Substitutions in a minibinder against a CARD domain-containing protein

The target is a CARD domain-containing protein from Plakobranchidae.

Target sequence: MAGHGGIARLLERVRPKLVQELDINKVFPRLLRRGILTVSEEKQILGPADPKTRTETLLDFLCQKDRNVFADFCKTLEECPPQLLTCIVLESQQGKSNI

Starting minibinder: NEEEEERKKARKKIEKLVEKYIKRATKRLEKILKKGKGKEAIKEILKLIDEVFEMIDEVEEEAEDEEDVDDLIVELLQFILVLFLIANRLRNQ

Structure prediction before any mutation:
Amino acid sequence: MAGHGGIARLLERVRPKLVQELDINKVFPRLLRRGILTVSEEKQILGPADPKTRTETLLDFLCQKDRNVFADFCKTLEECPPQLLTCIVLESQQGKSNI
Amino acid sequence: NEEEEERKKARKKIEKLVEKYIKRATKRLEKILKKGKGKEAIKEILKLIDEVFEMIDEVEEEAEDEEDVDDLIVELLQFILVLFLIANRLRNQ
């Protein structure tokens, strides 16, 4: 609800890095375990053969989710290779170093 | 141009509110970490995360056009990401 636009903007900023470095095949089982996505969303993410397209689809859905889902997504990243959340933090700052 | 100047003034007010809030939240985080009591520190950081999300809500309500403050919202979300990172590190000590 409130904060959806900001989450979407953050995800858009980090989208190139996530598409490049996030291994959707490693992250997706953790997402399923946490119940972050609906069954329909899960099927749509798994539909494309291209892993980068799968990641982009995931990010599109996350942009529509509330802050609790975003928090759970962040936890999922920390449970994967530990560098992913750190990488997201660094990439989120790349265009804003002069704020 | 008069409307654009009012938008810039409104944005500037929100920008100052966010800056002041982040300073207060950072000092609160420092106090939490100074106590260094594992599970209690994690609980306090999770509460702080909820409060930062509430600040994001407030920023969006104060802004007439969400686009005008998207960068401020991103800054608050970056702070949230750092808080998650710290909480997760404490959990794995």

All structures and binding outcomes described here are computed predictions, and none comes from an experiment.

(1) The first mutant has alanine in place of Val82, a residue of the binder's third helix that only grazes target Val89. It is a poorer predicted binder than the starting design, which remains the incumbent. Its position on the target is uncertain, but valine may supply useful nonpolar bulk that alanine lacks.

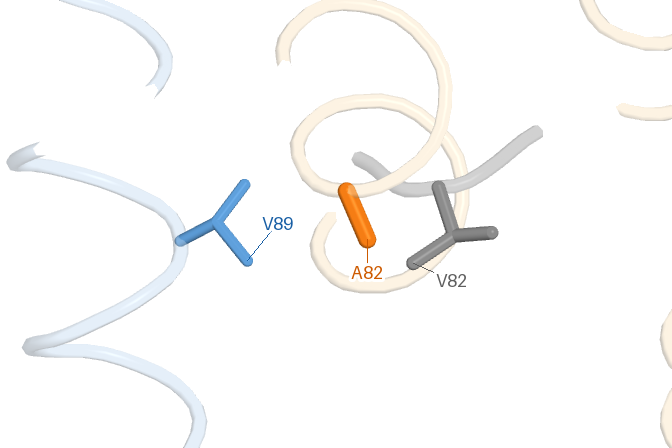
Alanine in place of Val82 near target Val89, with the old side chain gray, the new one orange and target residues blue. Only one of the repeated predictions is pictured each time, with dashes for its possible hydrogen bonds; the text counts only contacts that most of the models share.

(2) Threonine goes in place of Phe53, which lies in the binder's second helix and rests against target Arg67 and Phe70. Predicted binding is reduced. No reliable arrangement of the complex emerges, though a small, polar side chain probably cannot cover the surface that the ring did.

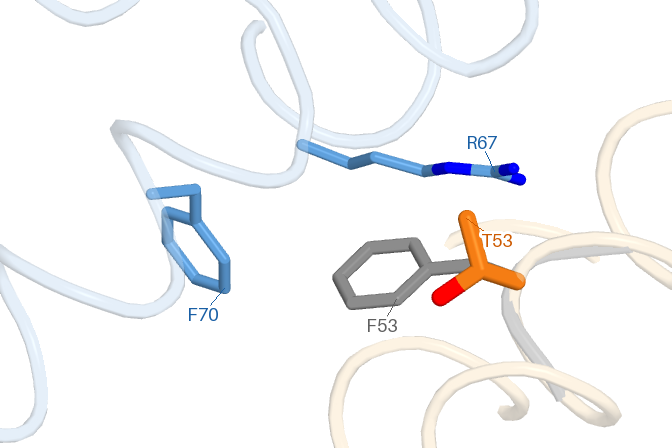
Threonine in place of Phe53, overlaid on the incumbent's pose, with target Arg67 and Phe70.

(3) This mutant has tyrosine in place of Leu81 and isoleucine in place of Phe84, both in the third helix. The leucine meets target Leu10, and the phenylalanine meets target Ala71, Cys74 and Lys75. The pair is expected to hurt. The mutant cannot be placed with confidence, and either altered shape could be responsible.

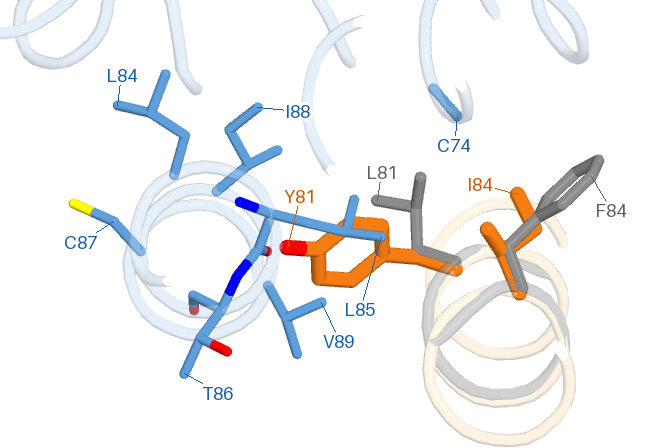
Tyrosine in place of Leu81 and isoleucine in place of Phe84, overlaid on the incumbent's pose, with target residues including Cys74, Leu85 and Val89.

(4) Glutamine in place of Phe84 changes only the residue lying against target Ala71, Cys74 and Lys75. The substitution is predicted to be damaging. The new contacts are uncertain, but a flexible amide is plausibly a poor replacement for a flat, hydrophobic ring against this helix.

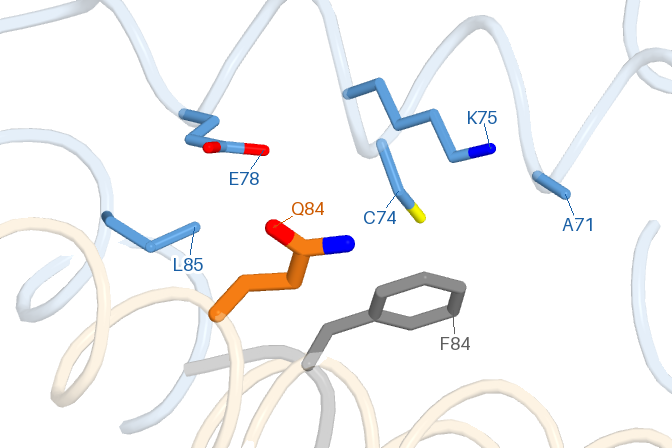
Glutamine in place of Phe84, with target Ala71, Cys74, Lys75, Glu78 and Leu85.

(5) Aspartate in place of Phe53 accompanies isoleucine in place of Leu77. The phenylalanine touches target Arg67 and Phe70, while the leucine, in the third helix, fits against target Gly6, Ile7 and Leu10. The result is a poorer predicted binder, with no dependable pose. Losing the ring could suffice, as in mutant 2, so the effect of isoleucine is unknown.

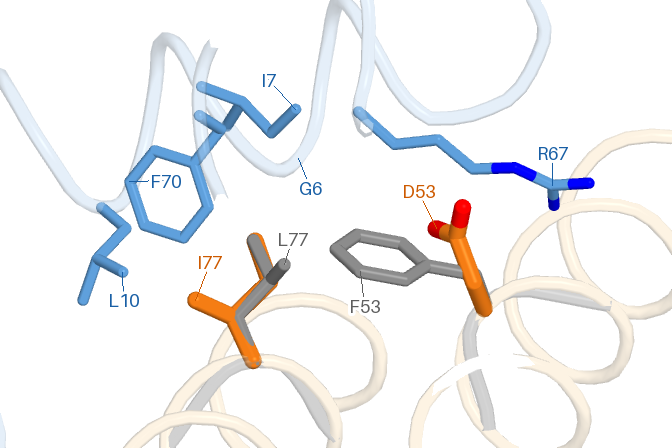
Aspartate in place of Phe53 and isoleucine in place of Leu77, overlaid on the incumbent's pose, with target Gly6, Ile7, Leu10, Arg67 and Phe70.

(6) Alanine is put in place of the binder's Leu85, which touches the target's own Leu85. Predicted binding is essentially unchanged, and the incumbent stays. The leucine may contribute little at this stage, although the mutant's uncertain placement makes that reading tentative.

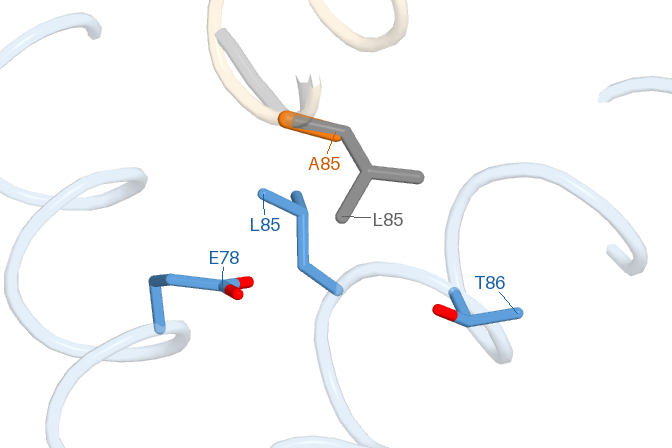
Alanine in place of binder Leu85, overlaid on the incumbent's pose, with target Glu78, Leu85 and Thr86.

(7) The substitutions are lysine in place of Glu60 and serine in place of Asp71. Glu60, in the second helix, hydrogen-bonds to the backbone of target Gly3, and Asp71, in the third, brushes target Arg9. Together they are expected to hurt. The binding geometry is unresolved; removing acids near a basic patch may be costly, but neither change is isolated.

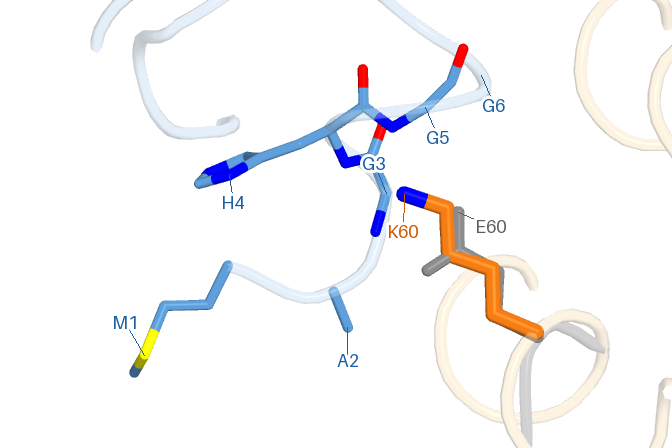
Lysine in place of Glu60, overlaid on the incumbent's pose, with target Met1 through Gly6.

(8) Arginine in place of Glu75, which has no persistent target contact, is combined with glutamine in place of Leu77, the neighbor of target Gly6, Ile7 and Leu10. Predicted binding is reduced, and the pose is unreliable. A polar amide on this nonpolar patch is a likely cause, though the charge reversal may also matter.

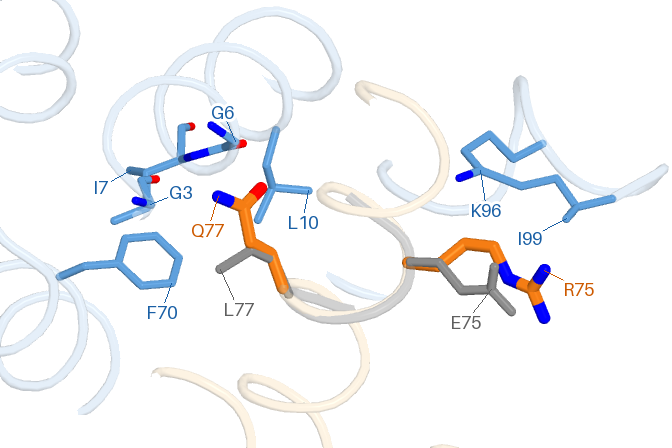
Arginine in place of Glu75 and glutamine in place of Leu77, overlaid on the incumbent's pose, with target residues including Gly6, Ile7 and Leu10.

(9) Methionine goes in place of Leu77, on that same patch, and glutamate in place of Asn88, which lies against target Glu78. The combination is predicted to be damaging, leaving the starting design as the incumbent. With no trustworthy pose, repulsion between the glutamates and a poor methionine fit both remain possible.

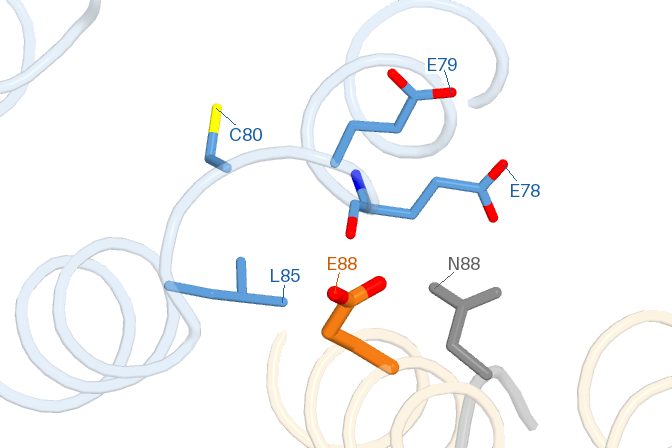
Glutamate in place of Asn88, with target Glu78, Glu79, Cys80 and Leu85.

(10) This mutant carries proline in place of Glu66 and glutamate in place of Asp71, both in the third helix. Glu66 has no lasting target contact, and Asp71 only just reaches target Arg9. The mutant is a better predicted binder and becomes the incumbent. Glu71 forms salt bridges with target Arg9 and Arg13, while Pro66 stays clear of the target. The longer acid plausibly reaches the arginines more easily, but proline could also contribute by stiffening the backbone.

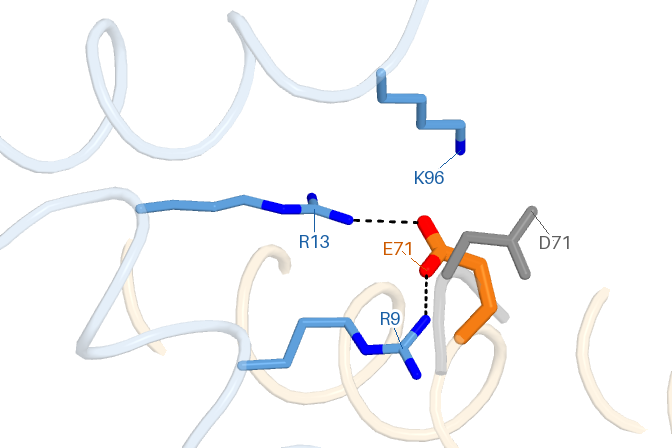
Glutamate in place of Asp71, with target Arg9, Arg13 and Lys96.

(11) Isoleucine in place of Asp70 removes a third-helix residue that touches target Gly5 and forms a salt bridge with target Arg9. Predicted binding is greatly improved, and the substitution is carried forward. Ile70 lies against target Gly5, Gly6 and Arg9, while binder Glu67 takes up a salt bridge with that arginine. Binder Gln78 also gains a hydrogen bond to target Ser92, although Ile73 and Asn88 lose contacts. Glycines leave the helix surface exposed, so a hydrophobic side chain probably covers it well while neighboring acids satisfy the charge.

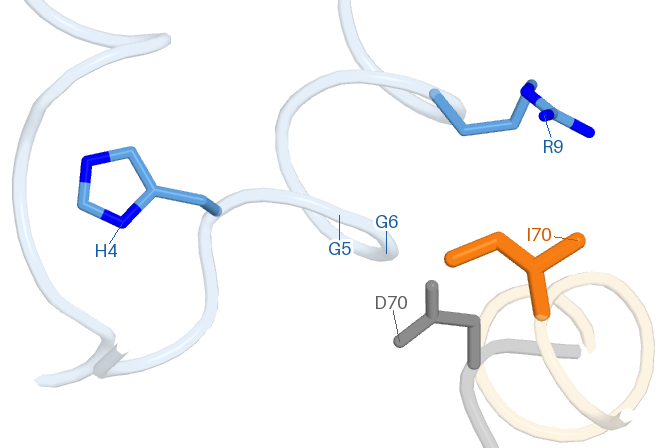
Isoleucine in place of Asp70, with target His4, Gly5, Gly6 and Arg9.

(12) Tyrosine is tried in place of Phe53, which now contacts target Arg67 and Ala71 and makes a backbone hydrogen bond with that arginine. The change is expected to hurt badly, and the complex has no convincing pose. Only a hydroxyl is added, which suggests a site with little room for extra size or polarity.

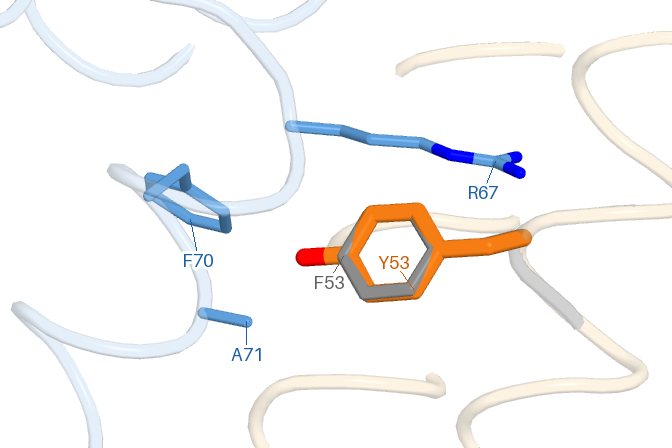
Tyrosine in place of Phe53, overlaid on the incumbent's pose, with target Arg67, Phe70 and Ala71.

(13) Tyrosine goes in place of Gln78, a third-helix residue that rests on target Ser92 and hydrogen-bonds to both its backbone and its side chain. This is a far poorer predicted binder. The ring reaches target Leu10, Ile88 and Ser92, but the hydrogen bonds are gone. The added packing apparently cannot make up for the amide's polar fit.

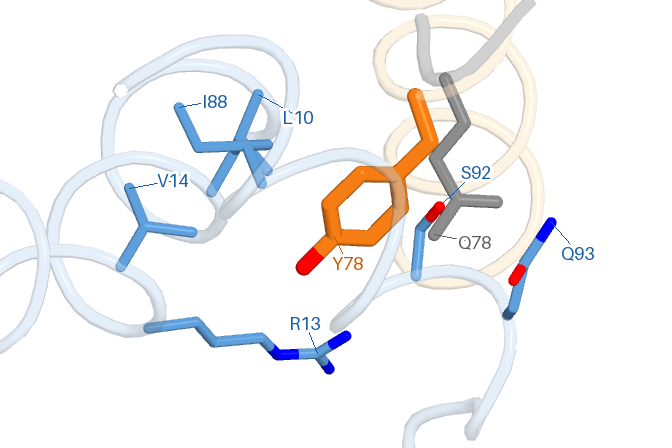
Tyrosine in place of Gln78, with target residues including Leu10, Ile88 and Ser92.

(14) The next mutant has arginine in place of Ala87, which sits late in the third helix without a stable target contact. The substitution is predicted to be advantageous and joins the incumbent. Arg87 lies along target Glu78 and takes over the salt bridge from binder Arg91. Binder Phe84 also gains contact with Glu78, and Asn88 with target Cys80 and Pro82. Position 87 may present a positive charge in a way that lets its neighbors settle closer.

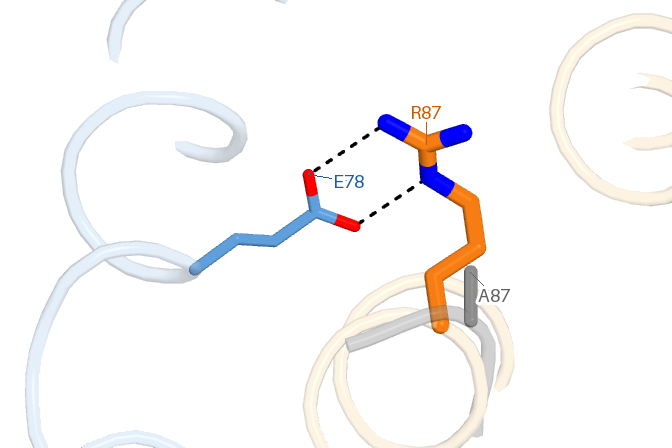
Arginine in place of Ala87, with target Glu78.

(15) Tryptophan in place of Phe84 enlarges the ring that now meets target Cys74, Lys75 and Glu78. Predicted binding is sharply reduced, so phenylalanine stays. Trp84 keeps Cys74 and Lys75 but loses Glu78. Binder Arg87 no longer packs against that glutamate, Arg91 resumes its salt bridge, and Asn88 leaves target Cys80 and Pro82. The larger ring seems to disturb the fit of this end of the helix.

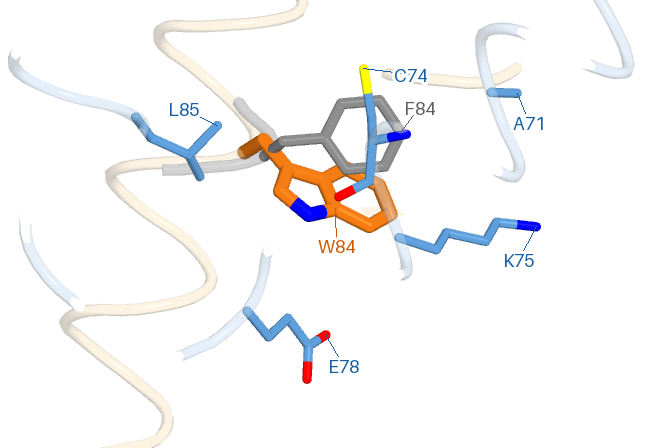
Tryptophan in place of Phe84, with target Ala71, Cys74, Lys75, Glu78 and Leu85.

(16) Arginine is put in place of Asn88, which touches target Glu78, Pro82 and Leu85 and hydrogen-bonds to the backbone of Cys80. The substitution is expected to help and is kept. Arg88 hydrogen-bonds to the backbones of both Glu78 and Cys80 and still touches Pro82. Binder Arg89 now meets Pro82 too, and Arg91 bonds to the Glu78 backbone. A long, positive hydrogen-bond donor probably suits the carbonyls exposed where this target helix turns into a loop.

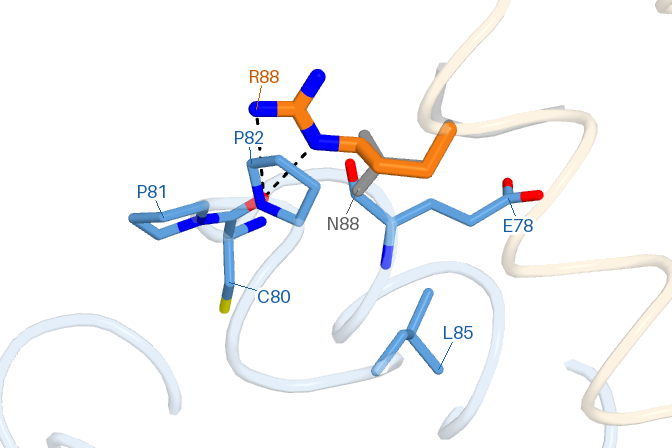
Arginine in place of Asn88, with target Glu78, Cys80, Pro81, Pro82 and Leu85.

Mutant 16 is the best design overall, a far better predicted binder than the start, with a confidently modelled interface. It carries Pro66, Ile70, Glu71, Arg87 and Arg88.

Final sequence: NEEEEERKKARKKIEKLVEKYIKRATKRLEKILKKGKGKEAIKEILKLIDEVFEMIDEVEEEAEDPEDVIELIVELLQFILVLFLIRRRLRNQ

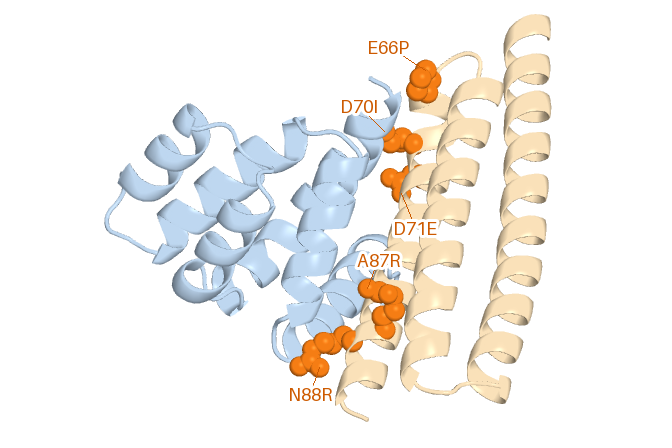
The whole final complex, with the target pale blue, the binder pale orange and side chains that differ from the start as orange spheres.

Against this target, the predictions favor a hydrophobic center with matched charges around it. Binder Ile70 covers target Gly5 and Gly6, Leu77 and Leu81 meet target Leu10, and Val82 meets target Val89, though the two leucines were changed only in paired substitutions. Phenylalanine is preferred at binder position 53, against target Arg67 and Phe70, and at 84, against target Cys74 and Lys75.

Among polar contacts, the favored design has acids at binder positions 67 and 71 for the target's Arg9 and Arg13 patch, and at 57 for target Arg67. It keeps glutamine at 78 for target Ser92, and places arginines at 87 and 88 for target Glu78 and the adjoining loop. The predictions argue against smaller polar residues or larger rings at 53 and 84, a shortened side chain at 82, aspartate at 70, and trading the hydrogen bonds of Gln78 for aromatic bulk.